Target, a DUF86 domain-containing protein from Coriobacteriia: MKQVERDSRIITRMLEDIETLQERVAHFNLTAQSFADDRSFEGEIAFDATMNPLYRIVEDARHFSDEVTESMPEIPWHNIRGFRNIVAHGYWEIDRDAAWLIISDDIPVLAEALKSYRDERLEQ
Starting binder, a minibinder of 66 residues: DDDDDDDKKSMFELIQFFYDMYMFLRDFFSLEEILEIFKKIYDETPSPKAKKVAKNMIDYLEKELQ

The two are predicted to dock like this:
């Protein structure tokens, strides 16, 4: 079925992007302080390398069927989609402190929900 | 558990809440008045997450007012 196949593809892509994001946080030894304050050439590279997968994760969240989003009621899918719209339309720029809290607090919760869905609902 | 709603909210929820408040207030108040409202929220909220989102909005408004 096309919907199930599309949802599975999106889940896989989001988990890959989350893994990339988390690997880069670890690789650059990022902390709340360095993410916010390191504006050196190397710090800007780390920031860009981290924000890119974050935006991809947020973009993908708007493509799920209701079956997927309703199976993970602990994830505020409406607000994730709202965030994408706020950022894409340029009315407000997320600062580094806010972005860091998304990365450090919200992304791990999202990752665990997606992994549970994959393991419980998607056959290997 | 439910003793501090703002500490339990995701950043996605808080960002949307503060953005919606800003968009509503724009119809009724000057940017200077809105800035003072968000400064008060920043000062009064016990939530570290809400403080960060309020600070982000404060910094945005200060740039718009320059």

The site on the target is a greasy groove with an acidic rim. Helices supply Val58, Ile80, Phe83, Ile86, Val87, Ala98, Leu101 and Ile102, with Asn79 and Tyr91 among them. A loop adds Trp92, Glu93, Ile94 and Asp95, and Asp97, Asp105 and Asp106 bring more negative charge. The binder meets this surface with two helices: helix 1, with Met11, Phe12, Ile15 and Tyr19, and helix 3, with Lys49, Lys52, Asn56 and Tyr60. Every structure and every effect on binding described here is a plausible guess from a structure prediction model; nothing has been measured.

Each candidate is compared with the incumbent, the best design so far.

## Candidate 1: Phe12Tyr and Lys52Arg

Problem: On helix 1, the binder's Phe12 sits among target residues Val58, Asn79, Ile80, Phe83, Ile102 and Asp106. On helix 3, Lys52 rests against Leu101. What happens when Phe12 gains a hydroxyl and Lys52 becomes arginine?

Solution: The pair is predicted to impair binding severely, and the incumbent stays. The model finds no reliable placement for this candidate, so there are no new contacts to read. A polar hydroxyl in a mostly greasy pocket may be part of the trouble, but the two mutations cannot be separated.

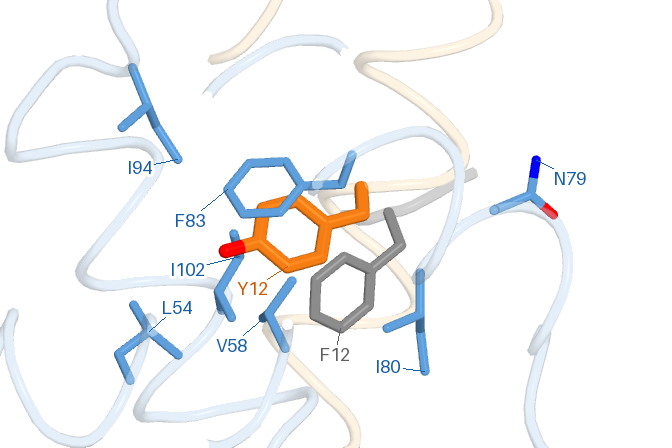
Phe12Tyr laid onto the earlier design's pose, near target residues Val58, Phe83 and Ile102, with the old side chain gray, the new one orange and the target's residues blue. The close-ups each come from a single predicted structure, whose polar contacts are dashed; the description keeps to bonds found in a majority of the models.

## Candidate 2: Asp1Ser and Pro48Tyr

Problem: Neither Asp1, in the leading loop, nor Pro48, on helix 3, has a steady contact with the target. Can changing two idle residues matter?

Solution: The modelled interface improves, and both mutations are carried forward. Tyr48 now lies against the target's Leu101, while Lys52 gains packing and a salt bridge with Asp97. Ser1 still touches nothing. The likely benefit is the aromatic ring covering a greasy residue, though the pair was only tried together.

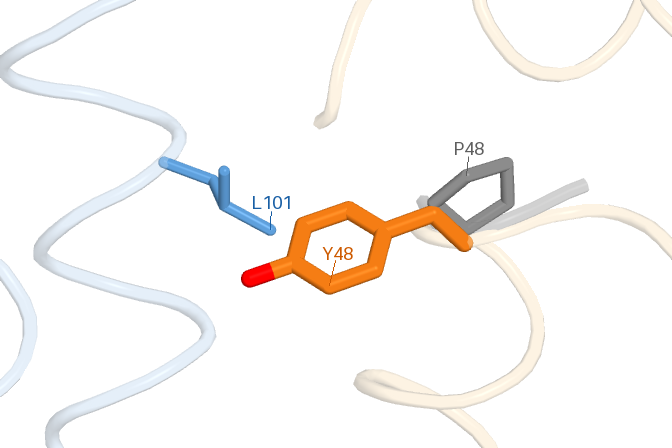
Pro48Tyr beside the target's Leu101.

## Candidate 3: Phe18Tyr and Asn56Trp

Problem: Phe18, on helix 1, only grazes the target's Trp92. Asn56, on helix 3, packs against Trp92, Ile94 and Asp95, and its side chain hydrogen-bonds to the backbone of Glu93 and Asp95. Is it wise to trade that polar anchor for a large indole?

Solution: This candidate is predicted to bind better, and it becomes the incumbent. Trp56 keeps the hydrogen bond to Glu93's backbone, gives up the one to Asp95, and spreads over Trp92, Glu93, Ile94, Asp95 and Ala98. Lys63 gains a salt bridge with Glu93. Ile15 and Val53 lose contact with Trp92, and Tyr60 loses its hydrogen bond to Tyr91's backbone. Broader aromatic packing probably outweighs these losses; Tyr18 has no steady contact, but its share is untested.

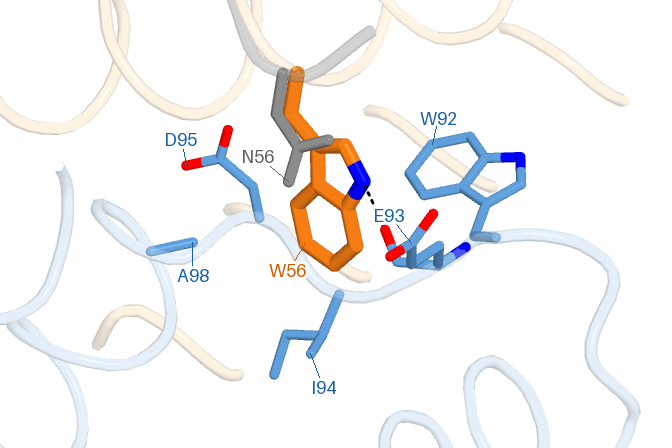
Asn56Trp among target residues Trp92, Glu93, Ile94, Asp95 and Ala98.

## Candidate 4: Lys63Arg

Problem: Lys63, on helix 3, forms a salt bridge with the target's Glu93. Does arginine, which carries the same charge, serve as well?

Solution: Predicted binding is essentially unchanged, and the incumbent stays. Yet Arg63 makes no steady contact at all. The salt bridge therefore seems to contribute little.

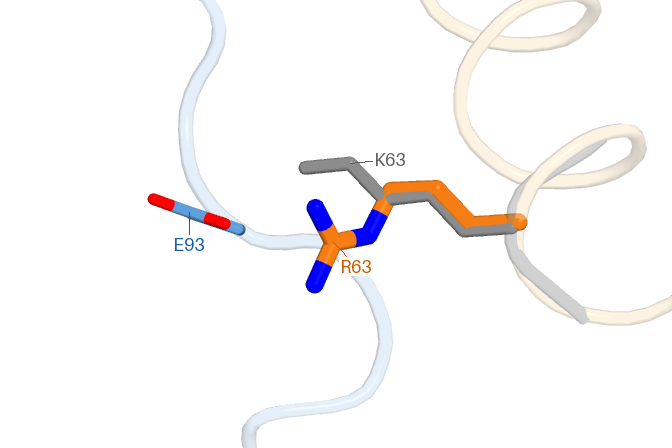
Lys63Arg near the target's Glu93.

## Candidate 5: Ser10Asn

Problem: Ser10, in the loop just before helix 1, lightly brushes the target's Pro76 and Asp106. Would a somewhat larger polar side chain make more of this spot?

Solution: The mutation is predicted to impair binding, so Ser10 remains. Asn10 does pack more firmly on Pro76 and Asp106, and Met11 gains packing on Asp106, but Phe12 loses its own contact there. The extra bulk may disturb the start of helix 1; more contact at this point is not more predicted affinity.

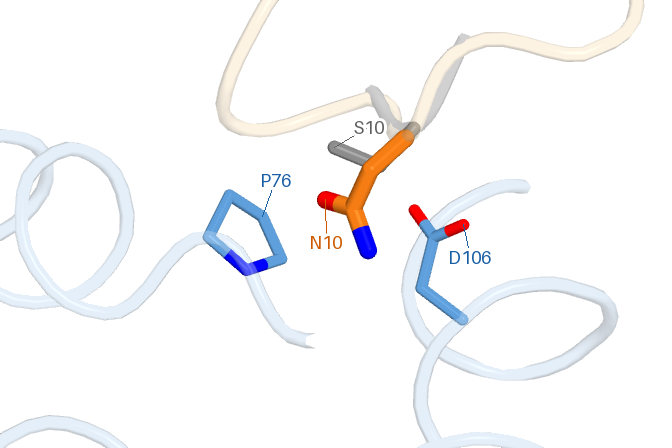
Ser10Asn beside target residues Pro76 and Asp106.

## Candidate 6: Ser10Trp

Problem: The same Ser10, with the same light touch on Pro76 and Asp106, is now replaced by the largest side chain of all. Can an indole find room here?

Solution: The modelled interface deteriorates sharply, and the incumbent stands. No dependable pose emerges, so the contacts cannot explain the result. Sheer size is the simplest suspect.

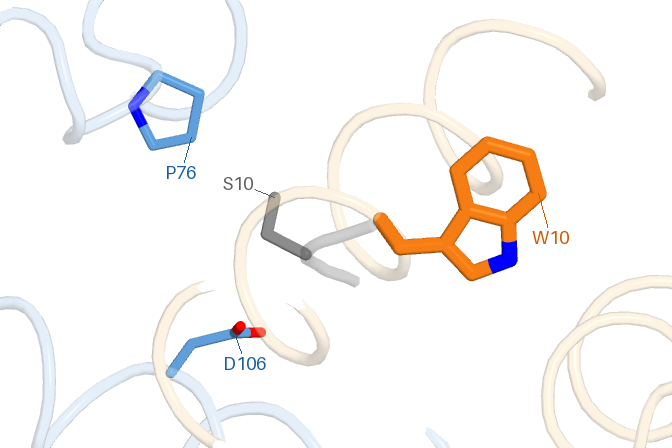
Ser10Trp laid onto the earlier design's pose, near target residues Pro76 and Asp106.

## Candidate 7: Glu13Phe

Problem: Glu13, on helix 1, packs against the target's Pro76 and Asn79 without any charge pairing. Is a greasy ring a better neighbour?

Solution: The model sees no real difference, and Glu13 stays. Phe13 keeps Asn79 but lets go of Pro76. Perhaps what the ring gains in greasiness it loses in contact.

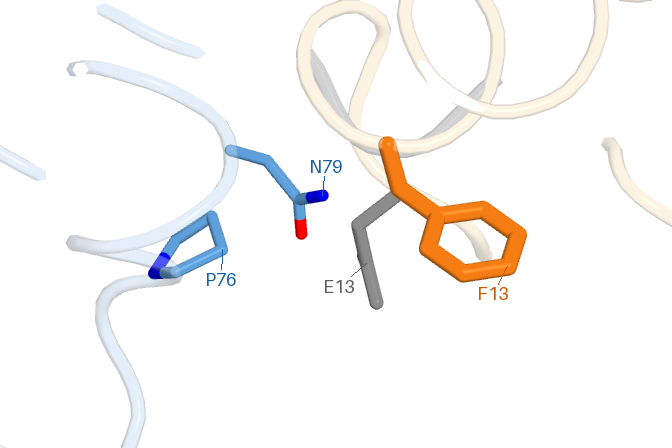
Glu13Phe near target residues Pro76 and Asn79.

## Candidate 8: Met11Ser and Glu13Asn

Problem: Met11, on helix 1, packs on the target's Ala98, Leu101 and Ile102, and its backbone hydrogen-bonds to Asp106. Glu13 touches Pro76 and Asn79. Can small polar side chains hold this stretch through hydrogen bonds instead?

Solution: This candidate is predicted to bind far worse, and it is dropped. The new hydrogen bonds do form: Ser11 to Asp106, in addition to the backbone one, Asn13 to Asn79, and Ser10 to Asp106. But Ser11 no longer packs on Ala98, Leu101 or Ile102. Losing that greasy contact is the likely cost, although Asn13 may share the blame.

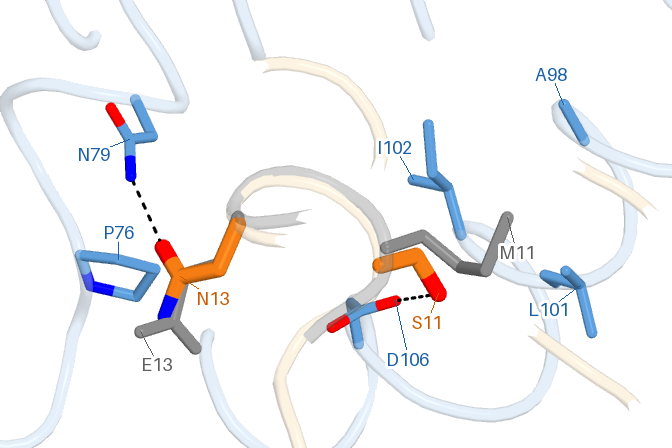
Met11Ser and Glu13Asn among target residues Pro76, Asn79, Leu101, Ile102 and Asp106.

## Candidate 9: Tyr19Ile

Problem: Tyr19, on helix 1, leans on the target's Ile86 and Trp92. Does this position need an aromatic ring?

Solution: Predicted binding holds level, so the incumbent is kept. Ile19 touches the same two residues, though Trp56 loses its packing on Trp92. Either greasy side chain appears to suit this patch.

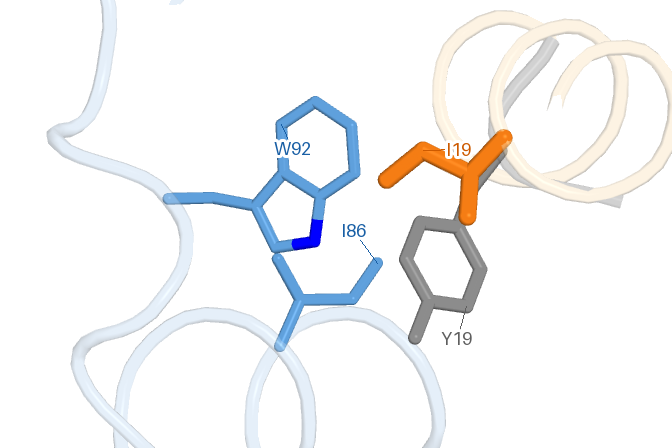
Tyr19Ile beside target residues Ile86 and Trp92.

## Candidate 10: Lys52Val

Problem: Lys52, on helix 3, packs on the target's Asp97 and Leu101 and forms a salt bridge with Asp97. What follows if that charge is given up for a short, greasy side chain?

Solution: The mutation is predicted to improve binding, and Val52 joins the incumbent. It packs on Asp97, Ala98 and Leu101. The salt bridge to Asp97 goes, as do Trp56's packing on Glu93 and Lys63's salt bridge with Glu93. A compact greasy side chain probably suits Ala98 and Leu101 better than a long charged one.

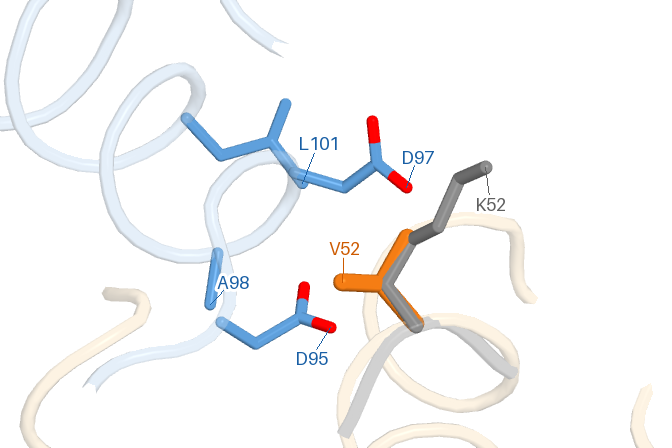
Lys52Val near target residues Asp97, Ala98 and Leu101.

## Candidate 11: Met11Trp and Phe29Leu

Problem: Met11 still packs on Ala98, Leu101 and Ile102, with its backbone bonded to Asp106. Phe29, in a loop, has no steady contact with the target. Does a bigger greasy side chain at position 11 fill the site better?

Solution: The pair is predicted to impair binding badly, and the incumbent stays. Trp11 packs on Leu101, Ile102, Asp105 and Asp106 and hydrogen-bonds to Asp105, but it leaves Ala98. Around it, Tyr48 loses Leu101, Lys49 its salt bridge with Asp105, and Val52 its packing on Asp97. The indole may crowd its neighbours; Phe29Leu clouds the verdict.

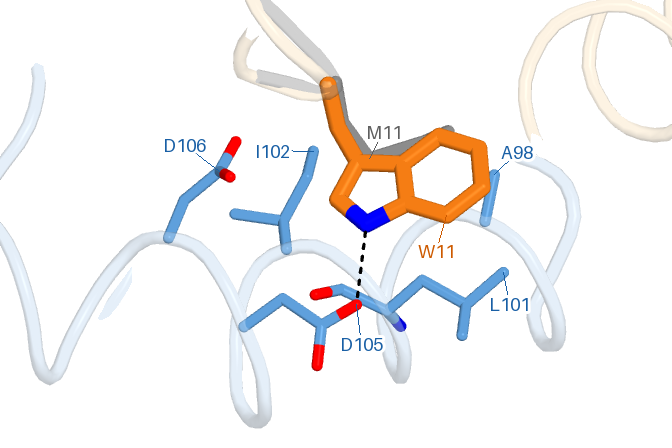
Met11Trp among target residues Ala98, Leu101, Ile102, Asp105 and Asp106.

## Candidate 12: Met11Trp

Problem: Now Met11Trp comes alone, replacing the same contacts with Ala98, Leu101 and Ile102. How does it fare with Phe29 left in place?

Solution: It is again predicted to bind far worse, so the tryptophan alone is enough to do the damage. Trp11 contacts Leu101, Asp105 and Asp106, but not Ala98 or Ile102. Tyr48's contact with Leu101 and Lys49's salt bridge disappear again, which fits a side chain too large for its place.

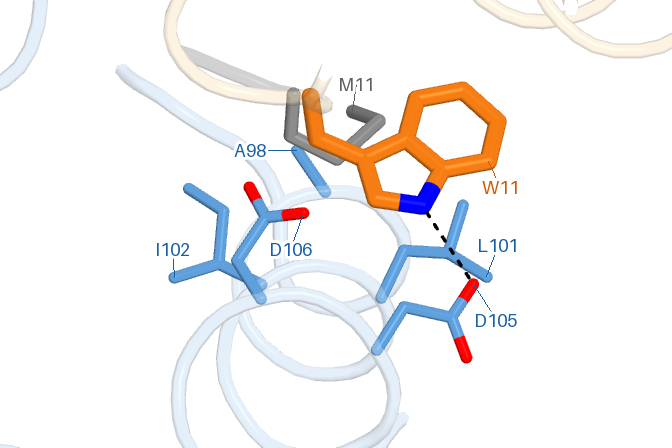
Met11Trp, as a single mutation, near target residues Ala98, Leu101, Ile102, Asp105 and Asp106.

## Candidate 13: Tyr48His

Problem: Tyr48, on helix 3, packs on the target's Leu101. Will a smaller, more polar ring do?

Solution: The predicted change is negligible, and Tyr48 stays. His48 still packs on Leu101, and Trp56 regains Glu93. Keeping a ring over Leu101 seems to be enough.

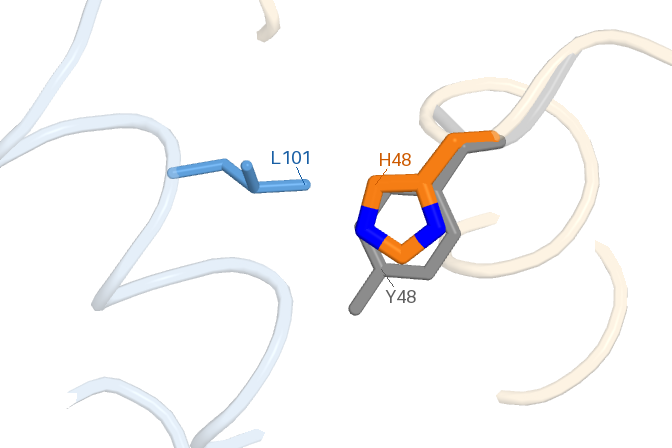
Tyr48His beside the target's Leu101.

## Candidate 14: Tyr60Leu

Problem: Tyr60, on helix 3, packs on the target's Tyr91 and Trp92. Is its ring essential?

Solution: The modelled interface is about as good as before, and the incumbent remains. Leu60 keeps Trp92 but loses Tyr91, while Trp56 packs on Glu93 and Lys63 recovers its salt bridge there. These gains may offset the loss.

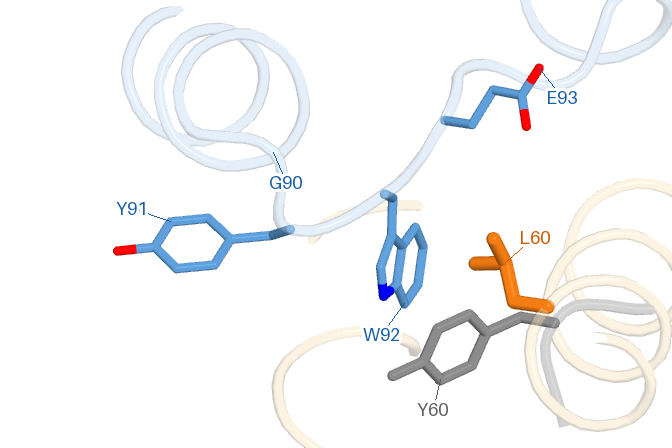
Tyr60Leu near target residues Tyr91, Trp92 and Glu93.

## Candidate 15: Ile15His and Met57Gln

Problem: Ile15, on helix 1, packs on the target's Phe83 and Ile86; Met57, on helix 3, packs on Tyr91. Can both become polar?

Solution: The candidate is predicted to bind far worse and is rejected. Contact lists alone do not show why: His15 still touches Phe83 and Ile86, Gln57 moves to Trp92, and Trp56 and Lys63 gain contacts. Polar groups against a greasy surface are a plausible cause, but the two mutations remain entangled.

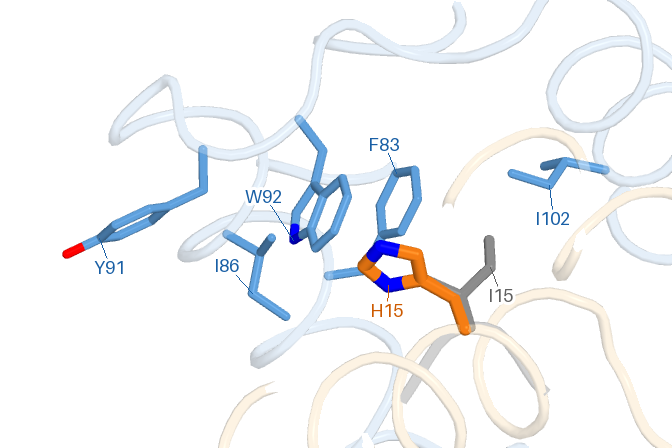
Ile15His near target residues Phe83, Ile86 and Ile102.

## Candidate 16: Ser10Glu and Tyr48Asp

Problem: Ser10 brushes Pro76 and Asp106, and Tyr48 covers Leu101. What do two new negative charges do here?

Solution: Predicted binding collapses, and the incumbent holds. The model offers no trustworthy pose. Negative charge facing an acidic rim is a likely handicap, with no way to apportion it.

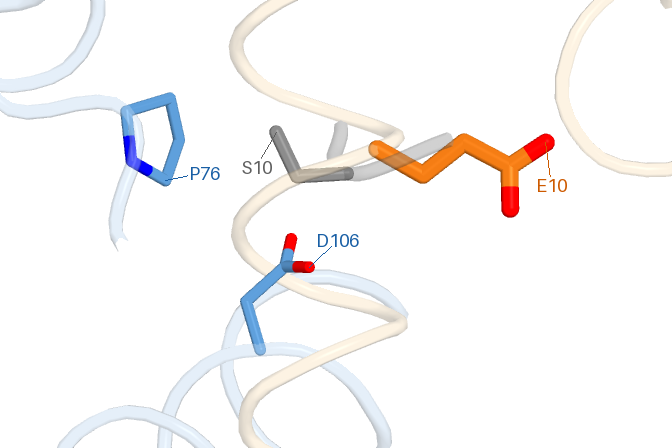
Ser10Glu laid onto the earlier design's pose, near target residues Pro76 and Asp106.

## Candidate 17: Glu13Arg and Tyr48Glu

Problem: Glu13 now packs only on Pro76, and Tyr48 on Leu101. Does reversing the charge at one position make up for adding one at the other?

Solution: The pair is predicted to impair binding, and neither mutation is kept. Arg13 packs on Pro76 and Asn79, but Glu48 has no steady contact. The uncovered Leu101 may explain the loss, though Arg13 is not cleared.

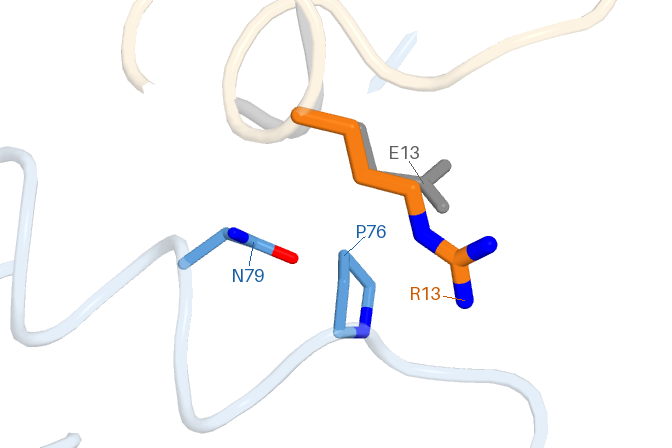
Glu13Arg beside target residues Pro76 and Asn79.

## Candidate 18: Tyr60Arg and Glu64Asp

Problem: Tyr60 packs on Tyr91 and Trp92, while Glu64, also on helix 3, touches nothing steadily. Can a long, charged side chain stand in for the ring?

Solution: The model rates it on a par with the incumbent, which stays. Arg60 keeps Trp92 and loses Tyr91; Tyr22 gains Trp92, and Trp56 gains Glu93. Asp64 remains without contact. Nearby packing may compensate.

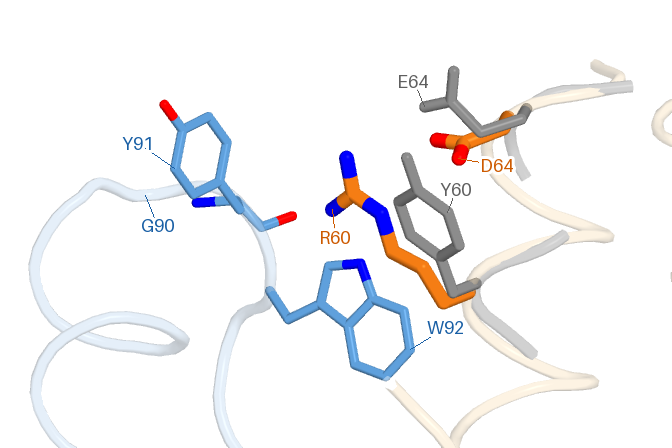
Tyr60Arg with Glu64Asp, near target residues Gly90, Tyr91 and Trp92.

## What this target wants

The best design overall is the incumbent from Lys52Val, which carries Asp1Ser, Phe18Tyr, Pro48Tyr, Lys52Val and Asn56Trp. It is predicted to bind far better than the starting design.

Final binder: SDDDDDDKKSMFELIQFYYDMYMFLRDFFSLEEILEIFKKIYDETPSYKAKVVAKWMIDYLEKELQ

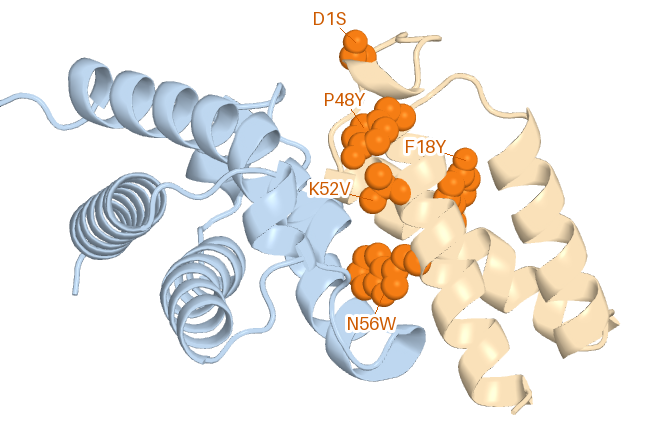
The whole final complex, with the target pale blue, the binder pale orange and the side chains that differ from the start shown as orange spheres.

The predictions favor a greasy core on helix 1. Position 11 wants a medium-sized greasy side chain: methionine works, tryptophan alone is heavily penalized, and serine fails in a pair. Phe12 and Ile15 are best left greasy, though their polar replacements were tried only alongside other mutations.

On helix 3, the predictions favor a ring at position 48 over Leu101, where tyrosine and histidine do equally well, and a small greasy valine at 52 against Ala98 and Leu101. Tryptophan at 56 probably helps by packing broadly while keeping a hydrogen bond to Glu93's backbone, although it arrived with Phe18Tyr.

Position 10 should stay small: asparagine costs something and tryptophan a great deal. Negative charge at 10 or 48 looks unwise near the acidic rim, though it was tested only in pairs. Positions 19, 60 and 63 are more forgiving, as is 13 towards phenylalanine, so they are places to adjust other properties. Above all, an extra contact or salt bridge does not guarantee better predicted binding; how well the side chain suits its surroundings seems to matter more.